# Designing a minibinder against a ChsH2 OB-fold domain

An exposed strand edge poses a double chemical problem: a binder must satisfy its backbone hydrogen bonds while fitting the aromatic, aliphatic and polar side chains around it. The target here was such a site on a ChsH2 C-terminal OB-fold domain-containing protein from a Chloroflexota bacterium, and the binder was a 92-residue miniprotein.

Target sequence: MAYDKPLPSPDENTQPFFDGLREHKLLLQYFPSADHYQYPYSDRCYKDWSTDWEWRESSGNGEVYTWVRMHQLYHPSWKEEIPYTLAVVQLDEGPRMNTNLVNVEVDDIRVGMRVKVVFEDVTDEHTLPKFEPV

Starting binder: SRRAIARLRGTNIVLVAERDGEQNVARFYDVDPEGNPTLVLEVRFPPAEGENLDNDDDVKALPIQAAEALEDFPGAPQVDPADLDIVVDDGN

Predicted starting complex, target first:
């Protein structure tokens, strides 16, 4: 089945993140001067404005921070999936990430629920991070 | 139980925000000209630190916090908190 939802458009700075996803790794920027993991990409650390950083693999563990249930269609690719759920996960490393929850019934979703990353290969060239209950 | 009811000025949107267990929920309704509500969105978010819903200000903060939570979801309708007319409802 062809994937019909919007896909990311990486640039030279973010390409390593998406290459990591294809290898089933969730990469975060890490700024050692602030001991700070960061997502999404920025040239500078939000905490101390430093520029010395490296890619590090996230544990992929976190918890549901907020979630919304959409009862009305706001994007055509979701029309056969309403109502549908979007979530923000707070990774244990600190960053927050927009995602979908999988392998969970909507009535079981809770703020604070422990989750871990799973990788969904949606095309030959694209892999998306999603999260499921631990 | 105590909840906030808010209207988004210039629209037909009404939201109801309240505690649901260990999380807060805001439900958004599109109200037609005959007064019939249709649920269009719900957002669930953590209680604020020190939140006390016996305090009217903390109840009135719920719709504002819901609007702020929606900023994390660019594909969802966006709500400017300054456009909310908020009242406390003690329930029936």
């Amino acid at each position: 089945m062809a994937y019909d939802k919007p896909l990311p458009s990486p640039d030279e700075n973010t390409q390593p993140f998406f290459d990591g996803l294809r290898e089933h790794k969730l990469l975060l920027q890490y700024f050692p001067s602030a001991d700070h993991y960061q997502y999404p990409y920025s040239d500078r650390c939000y905490k101390d404005w430093s520029t010395d950083w490296e890619w590090r693999e996230s544990s992929g563990n976190g918890e549901v921070y907020t979630w919304v249930r959409m009862h009305q269609l706001y994007h055509p690719s979701w029309k056969e999936e309403i109502p549908y759920t979007l979530a923000v996960v707070q990774l244990d490393e600190g960053p927050r990430m927009n995602t979908n929850l999988v392998n969970v019934e909507v009535d079981d979703i809770r703020v604070g629920m422990r989750v871990k990353v799973v990788f969904e290969d949606v095309t030959d060239e694209h892999t998306l991070p999603k999260f499921e209950p631990v | 139980s105590r909840r906030a009811i808010a209207r988004l000025r210039g629209t037909n949107i009404v939201l109801v925000a309240e505690r649901d267990g260990e999380q807060n929920v805001a439900r958004f309704y599109d109200v037609d000209p005959e007064g019939n509500p249709t649920l269009v969105l719900e957002v669930r978010f953590p209680p604020a630190e020190g939140e006390n819903l016996d305090n009217d200000d903390d109840v009135k903060a719920l719709p504002i916090q819901a609007a702020e939570a929606l900023e994390d979801f660019p594909g969802a309708p966006q709500v400017d908190p300054a456009d909310l007319d908020i009242v406390v409802d003690d329930g029936n």

In the starting model, the binder's fourth strand paired with the target's W67–Q72 stretch, while the end of its first helix and the following loop lay across the adjoining surface. All structures and outcomes are model predictions, and experiments might show different effects on binding. Each round edited the baseline, the best design up to that point.

## The paired strand and first helix

Round 1 introduced V40I/A69H. The binder's V40 had made backbone hydrogen bonds with target H71 and Q72 and rested against the latter, while A69, in the helix, only grazed target T66. The modelled interface improved, and both edits entered the baseline. I40 kept the valine's contacts, and H69 reached target Y65 and T66. That extra coverage may explain the gain, but neither edit was tested alone.

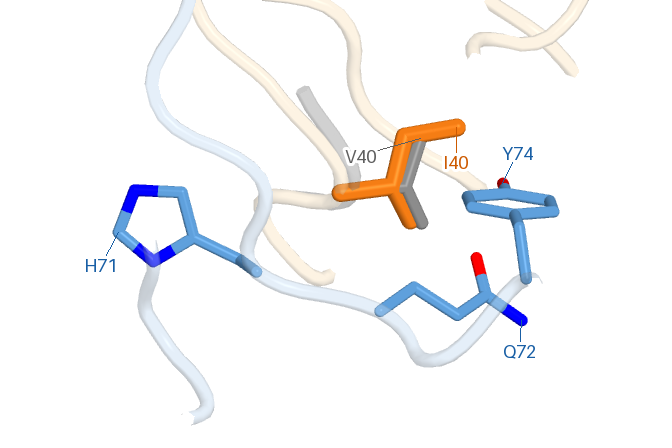
V40I beside target H71, Q72 and Y74, with the old side chain in gray, the new one in orange and target residues in blue. Only one of the repeated predictions is pictured each time, with dashes for its possible hydrogen bonds; the text counts only contacts that most of the models share.

Round 2 tried L70I, at a helix leucine that had only brushed target V68. The edit was predicted to weaken binding and was dropped. I70 held no lasting contact. Elsewhere, binder F45 and P74 gained contacts, but E42 lost its hydrogen bond to target H71, and F73 and A76 lost touch with target T66 and M70, respectively. A β-branched residue in the helix may have shifted how the binder sat.

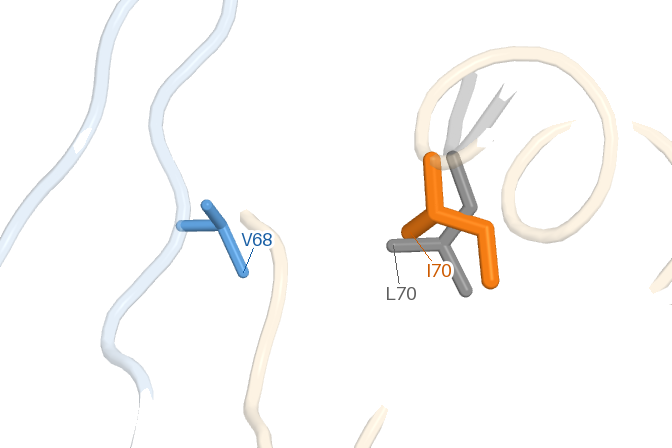
L70I beside target V68.

In round 3, F45V replaced a strand residue that lay at the fringe of target Y65, T66 and V111. This variant was expected to be a weaker binder, so F45 stayed. The valine did settle against target T66, leaving the loss unexplained by contacts; perhaps the ring supported the binder's own fold.

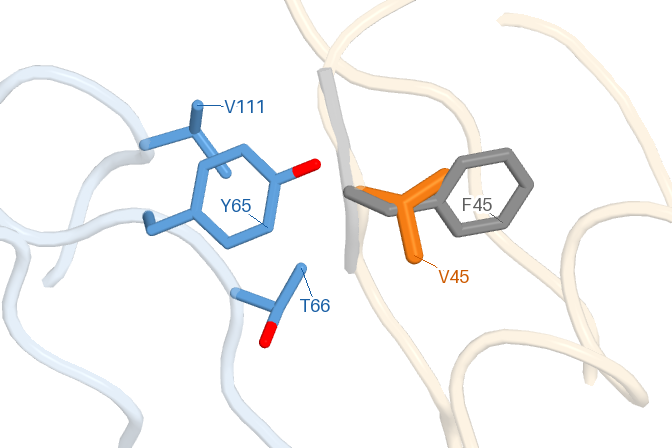
F45V with target Y65, T66 and V111.

## The loops after the helix and strand

Round 4 tested F73M. The binder's loop phenylalanine had nestled among target T66, V68, L86, A87 and V88. The modelled interface deteriorated sharply, and the edit was discarded. The binder could no longer be placed reliably, suggesting that a flexible hydrophobic chain could not stand in for a flat, rigid ring.

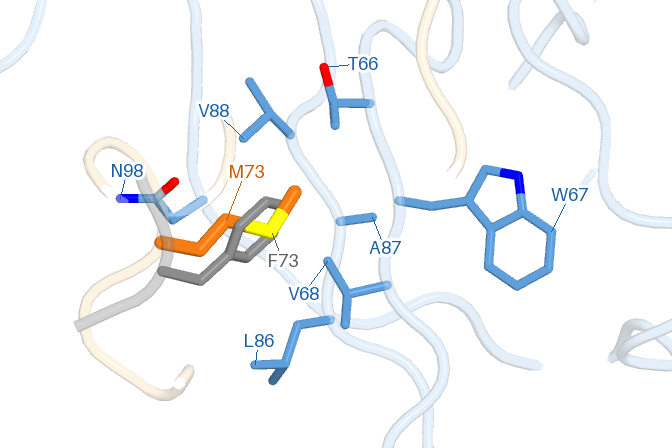
F73M among target T66, V68, L86, A87 and V88.

Round 5 made F73K at the same ring and its largely nonpolar patch. This was computed to be highly unfavorable, and F73 was retained. No dependable binding arrangement emerged. Lysine lacked the ring's shape and would probably have brought a charge into hydrophobic surroundings.

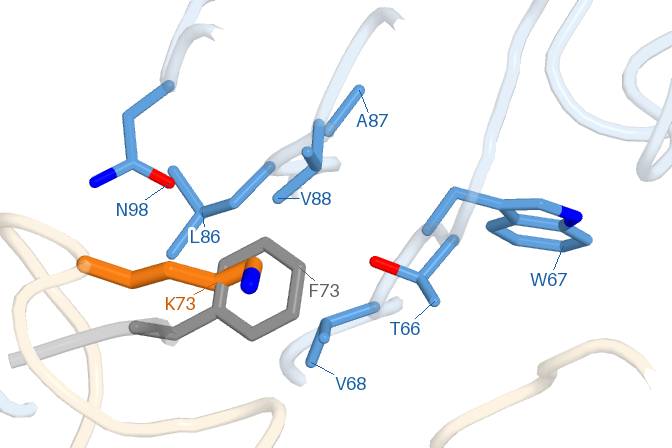
F73K among target T66, V68, L86, A87 and V88.

Round 6 combined P46F/D72I. P46, just past the paired strand, had leaned on target Y65 and V111, and D72, at the helix end, had hydrogen-bonded through its backbone to target N98. The pair was predicted to weaken binding greatly and was set aside. The binder's position became uncertain, and this round alone could not assign the blame.

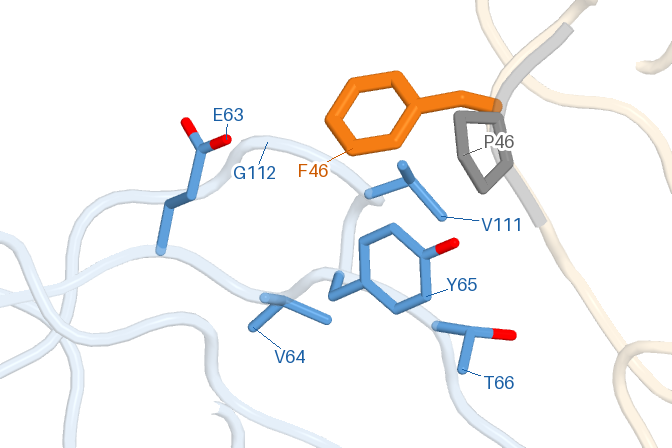
P46F near target Y65, T66 and V111.

Round 7 applied P46F by itself, again replacing the proline next to target Y65 and V111. The result was expected to be a much weaker binder, and the baseline stood. Placement was again unreliable, so this edit sufficed to account for round 6, and the effect of D72I remained unknown. The ring may have been too bulky, or the loop may have needed proline's restricted backbone.

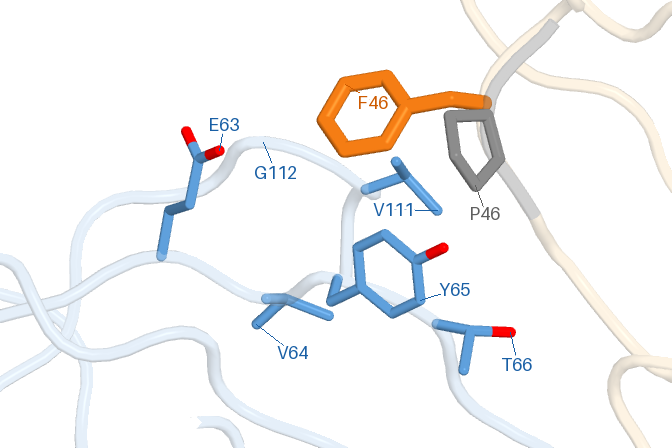
P46F near target Y65, T66 and V111.

Round 8 introduced D72Q, where the aspartate's only contact had been the backbone hydrogen bond to target N98. The edit was predicted to strengthen binding and was carried forward. The glutamine kept that bond, hydrogen-bonded to target T66 and lay against target V88; binder H69 also gained a hydrogen bond to T66. A longer, neutral side chain, able to both donate and accept, plausibly suited this partly polar rim.

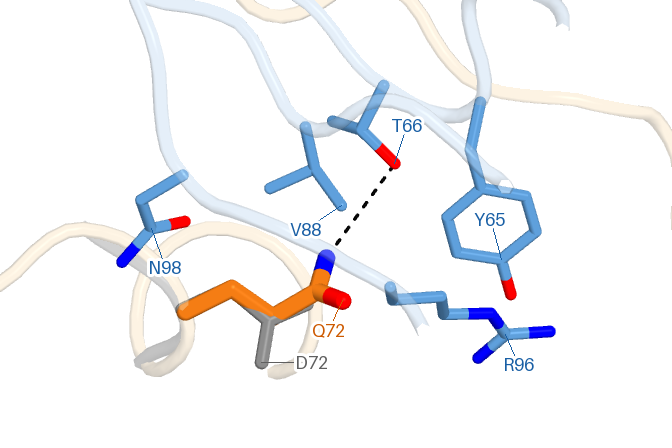
D72Q with target Y65, T66, V88, R96 and N98.

## Along the paired strand

Round 9 joined V43F/P46Y. The binder's V43 had sat against target V68, and P46 against target Y65 and V111. The combination was computed to be strongly unfavorable, and neither edit was kept. The model found no trustworthy arrangement. Given round 7, an aromatic residue at 46 was the natural suspect, although V43F was never isolated.

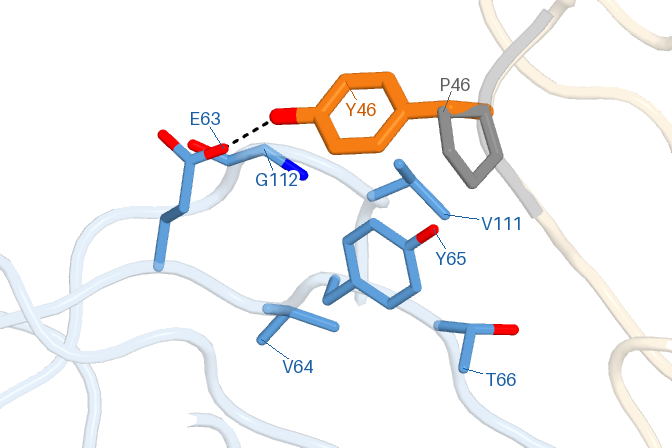
P46Y near target Y65, T66 and V111.

In round 10, E42S shortened a glutamate that had paired with the backbone of target R69, lain along that residue and hydrogen-bonded to target H71. The modelled interface deteriorated, so E42 remained. Serine preserved only the backbone pairing. It was probably too short to reach the histidine, and it offered no negative charge beside the arginine.

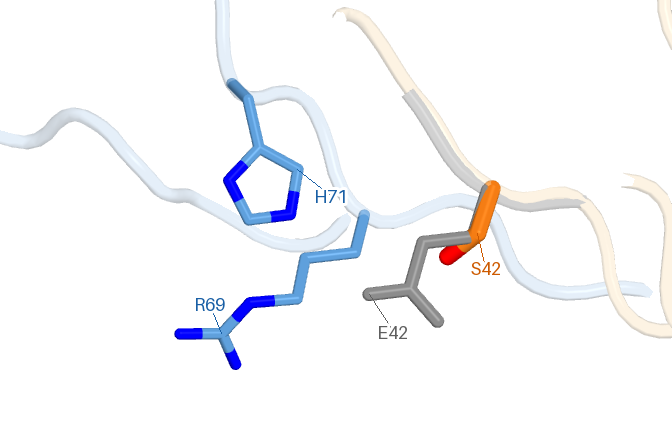
E42S with target R69 and H71.

Round 11 tried L41E, at a leucine touching target V68 and M70. Predicted binding was essentially unchanged, and the baseline kept leucine. Glutamate touched the same residues, perhaps using its methylene groups while leaving its carboxylate in solvent.

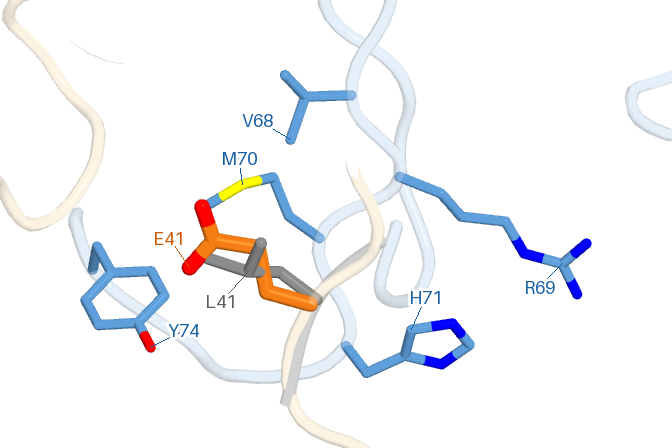
L41E with target V68, R69, M70, H71 and Y74.

Round 12 tested R44F. The arginine had paired with the backbone of target W67 and rested against that tryptophan. The edit was predicted to strengthen binding greatly and became part of the baseline. F44 kept both interactions. Binder Q23 gained contact with target R110, and binder Q72 with target Y65, while I40 lost its backbone bond to target Q72 and L41 its contact with target V68. These mixed shifts did not explain so large a gain. Plausibly, an aromatic ring suited the tryptophan better, and removing a positive charge near target R69 helped.

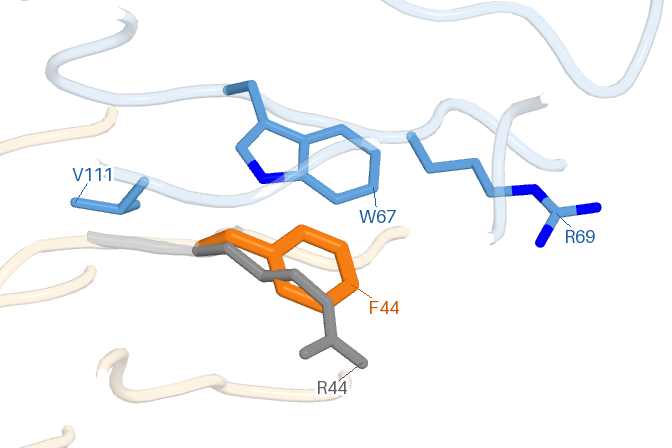
R44F with target W67, R69 and V111.

## Across the third strand, helix and strand edge

Round 13 brought in Q23Y/H69V. Q23, on the binder's third strand, had hydrogen-bonded to target W67 and the backbone of V111, and touched target R110 and V111. Binder H69 had covered target Y65 and T66, hydrogen-bonding to the threonine. This design was expected to be a far weaker binder and was abandoned. Its placement was too uncertain to read contacts from. Lost hydrogen bonds or crowding by tyrosine could have contributed, but the edits were not separated.

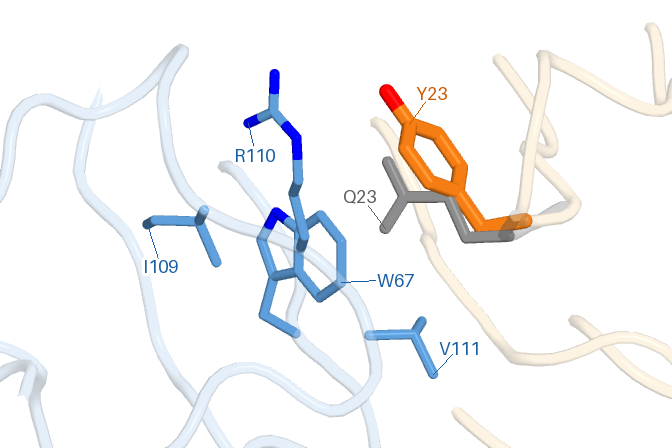
Q23Y with target W67, I109, R110 and V111.

Round 14 made Q65R, at a helix position with no persistent target contact. The edit was computed to be about neutral and was not adopted. Arginine also stayed clear of the target, which probably explains the indifference.

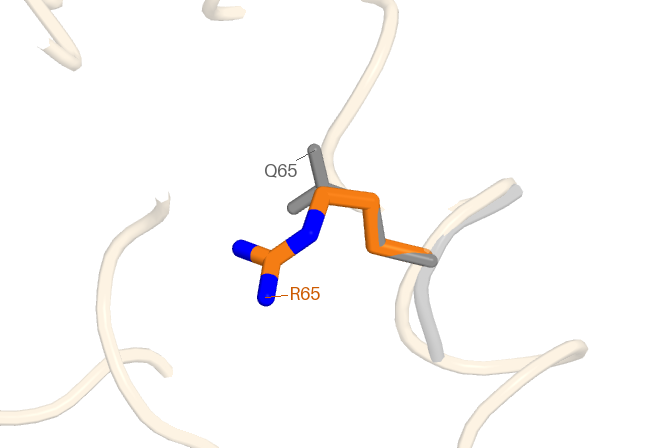
Q65R, with no target residue close enough to be drawn.

Round 15 tested F73W, enlarging the ring that sat among target T66, V68 and L86–V88. The modelled interface deteriorated severely, and phenylalanine stayed. Tryptophan kept those contacts and added target W67, but binder H69 lost its hydrogen bond to target T66, and binder Q72 lost contact with target Y65. The larger ring may have pushed the helix out of position, so touching more of the target brought no predicted benefit.

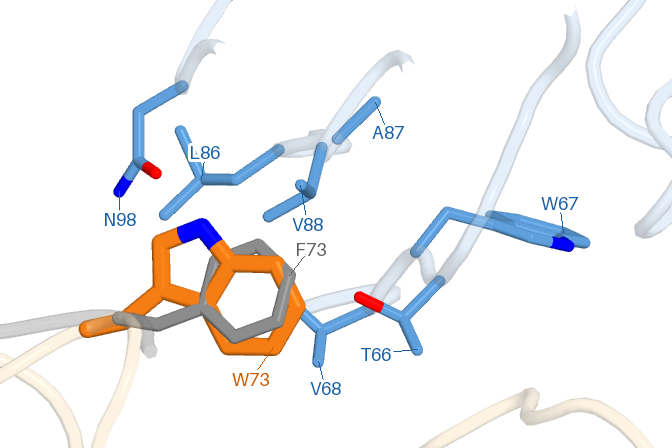
F73W among target T66, W67, V68, L86, A87 and V88.

Round 16 tried I40Y, where isoleucine had paired with the backbone of target H71 and touched target Q72. The modelled interface was much the same, and I40 was retained. Tyrosine reproduced both contacts, suggesting that the backbone mattered more here than the side chain's shape.

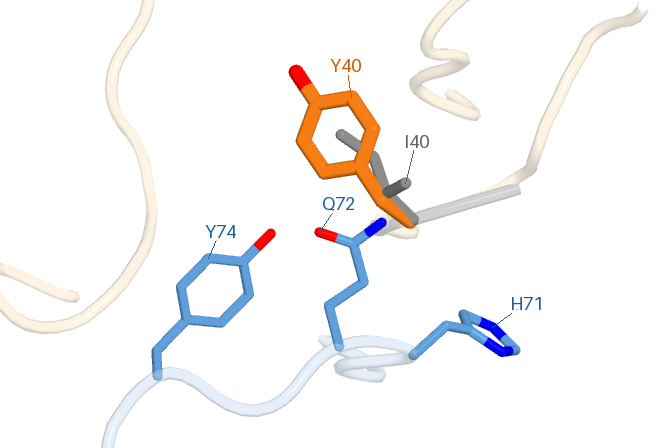
I40Y beside target H71, Q72 and Y74.

## What the target wants

The best design came from round 12 and carried V40I/R44F/A69H/D72Q. Its interface was confidently modelled, and it was expected to be a much stronger binder than the starting design.

Final binder: SRRAIARLRGTNIVLVAERDGEQNVARFYDVDPEGNPTLILEVFFPPAEGENLDNDDDVKALPIQAAEHLEQFPGAPQVDPADLDIVVDDGN

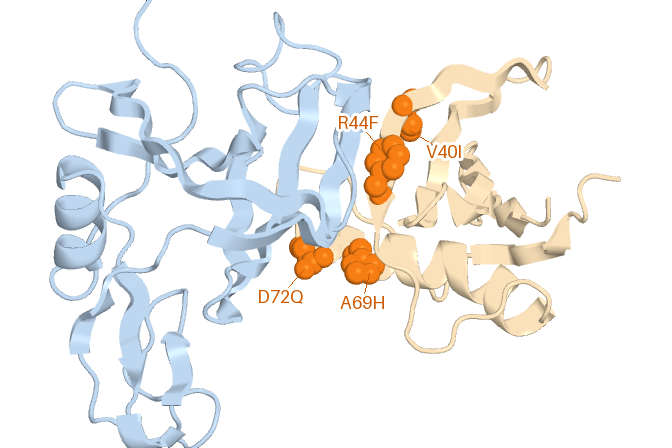
The final complex, with the target in pale blue, the binder in pale orange and side chains that differ from the start as orange spheres.

The predictions favored a strand paired through binder positions 40, 42 and 44 with target H71, R69 and W67. Along it, they preferred phenylalanine to arginine at 44 and the longer, acidic glutamate to serine at 42. They also favored phenylalanine at binder 73 on the hydrophobic patch around target V68 and L86–V88, compact proline at binder 46, and glutamine at binder 72 to hydrogen-bond with target T66. Binder H69 and Q23 supplied further hydrogen bonds, though their individual value was not established. Positions 40, 41 and 65 tolerated the substitutions tried.

The changes to avoid, according to the predictions, were flexible, charged or larger replacements for F73, aromatic bulk at 46, and β-branched replacements for binder F45 and L70, even though those residues made little contact with the target.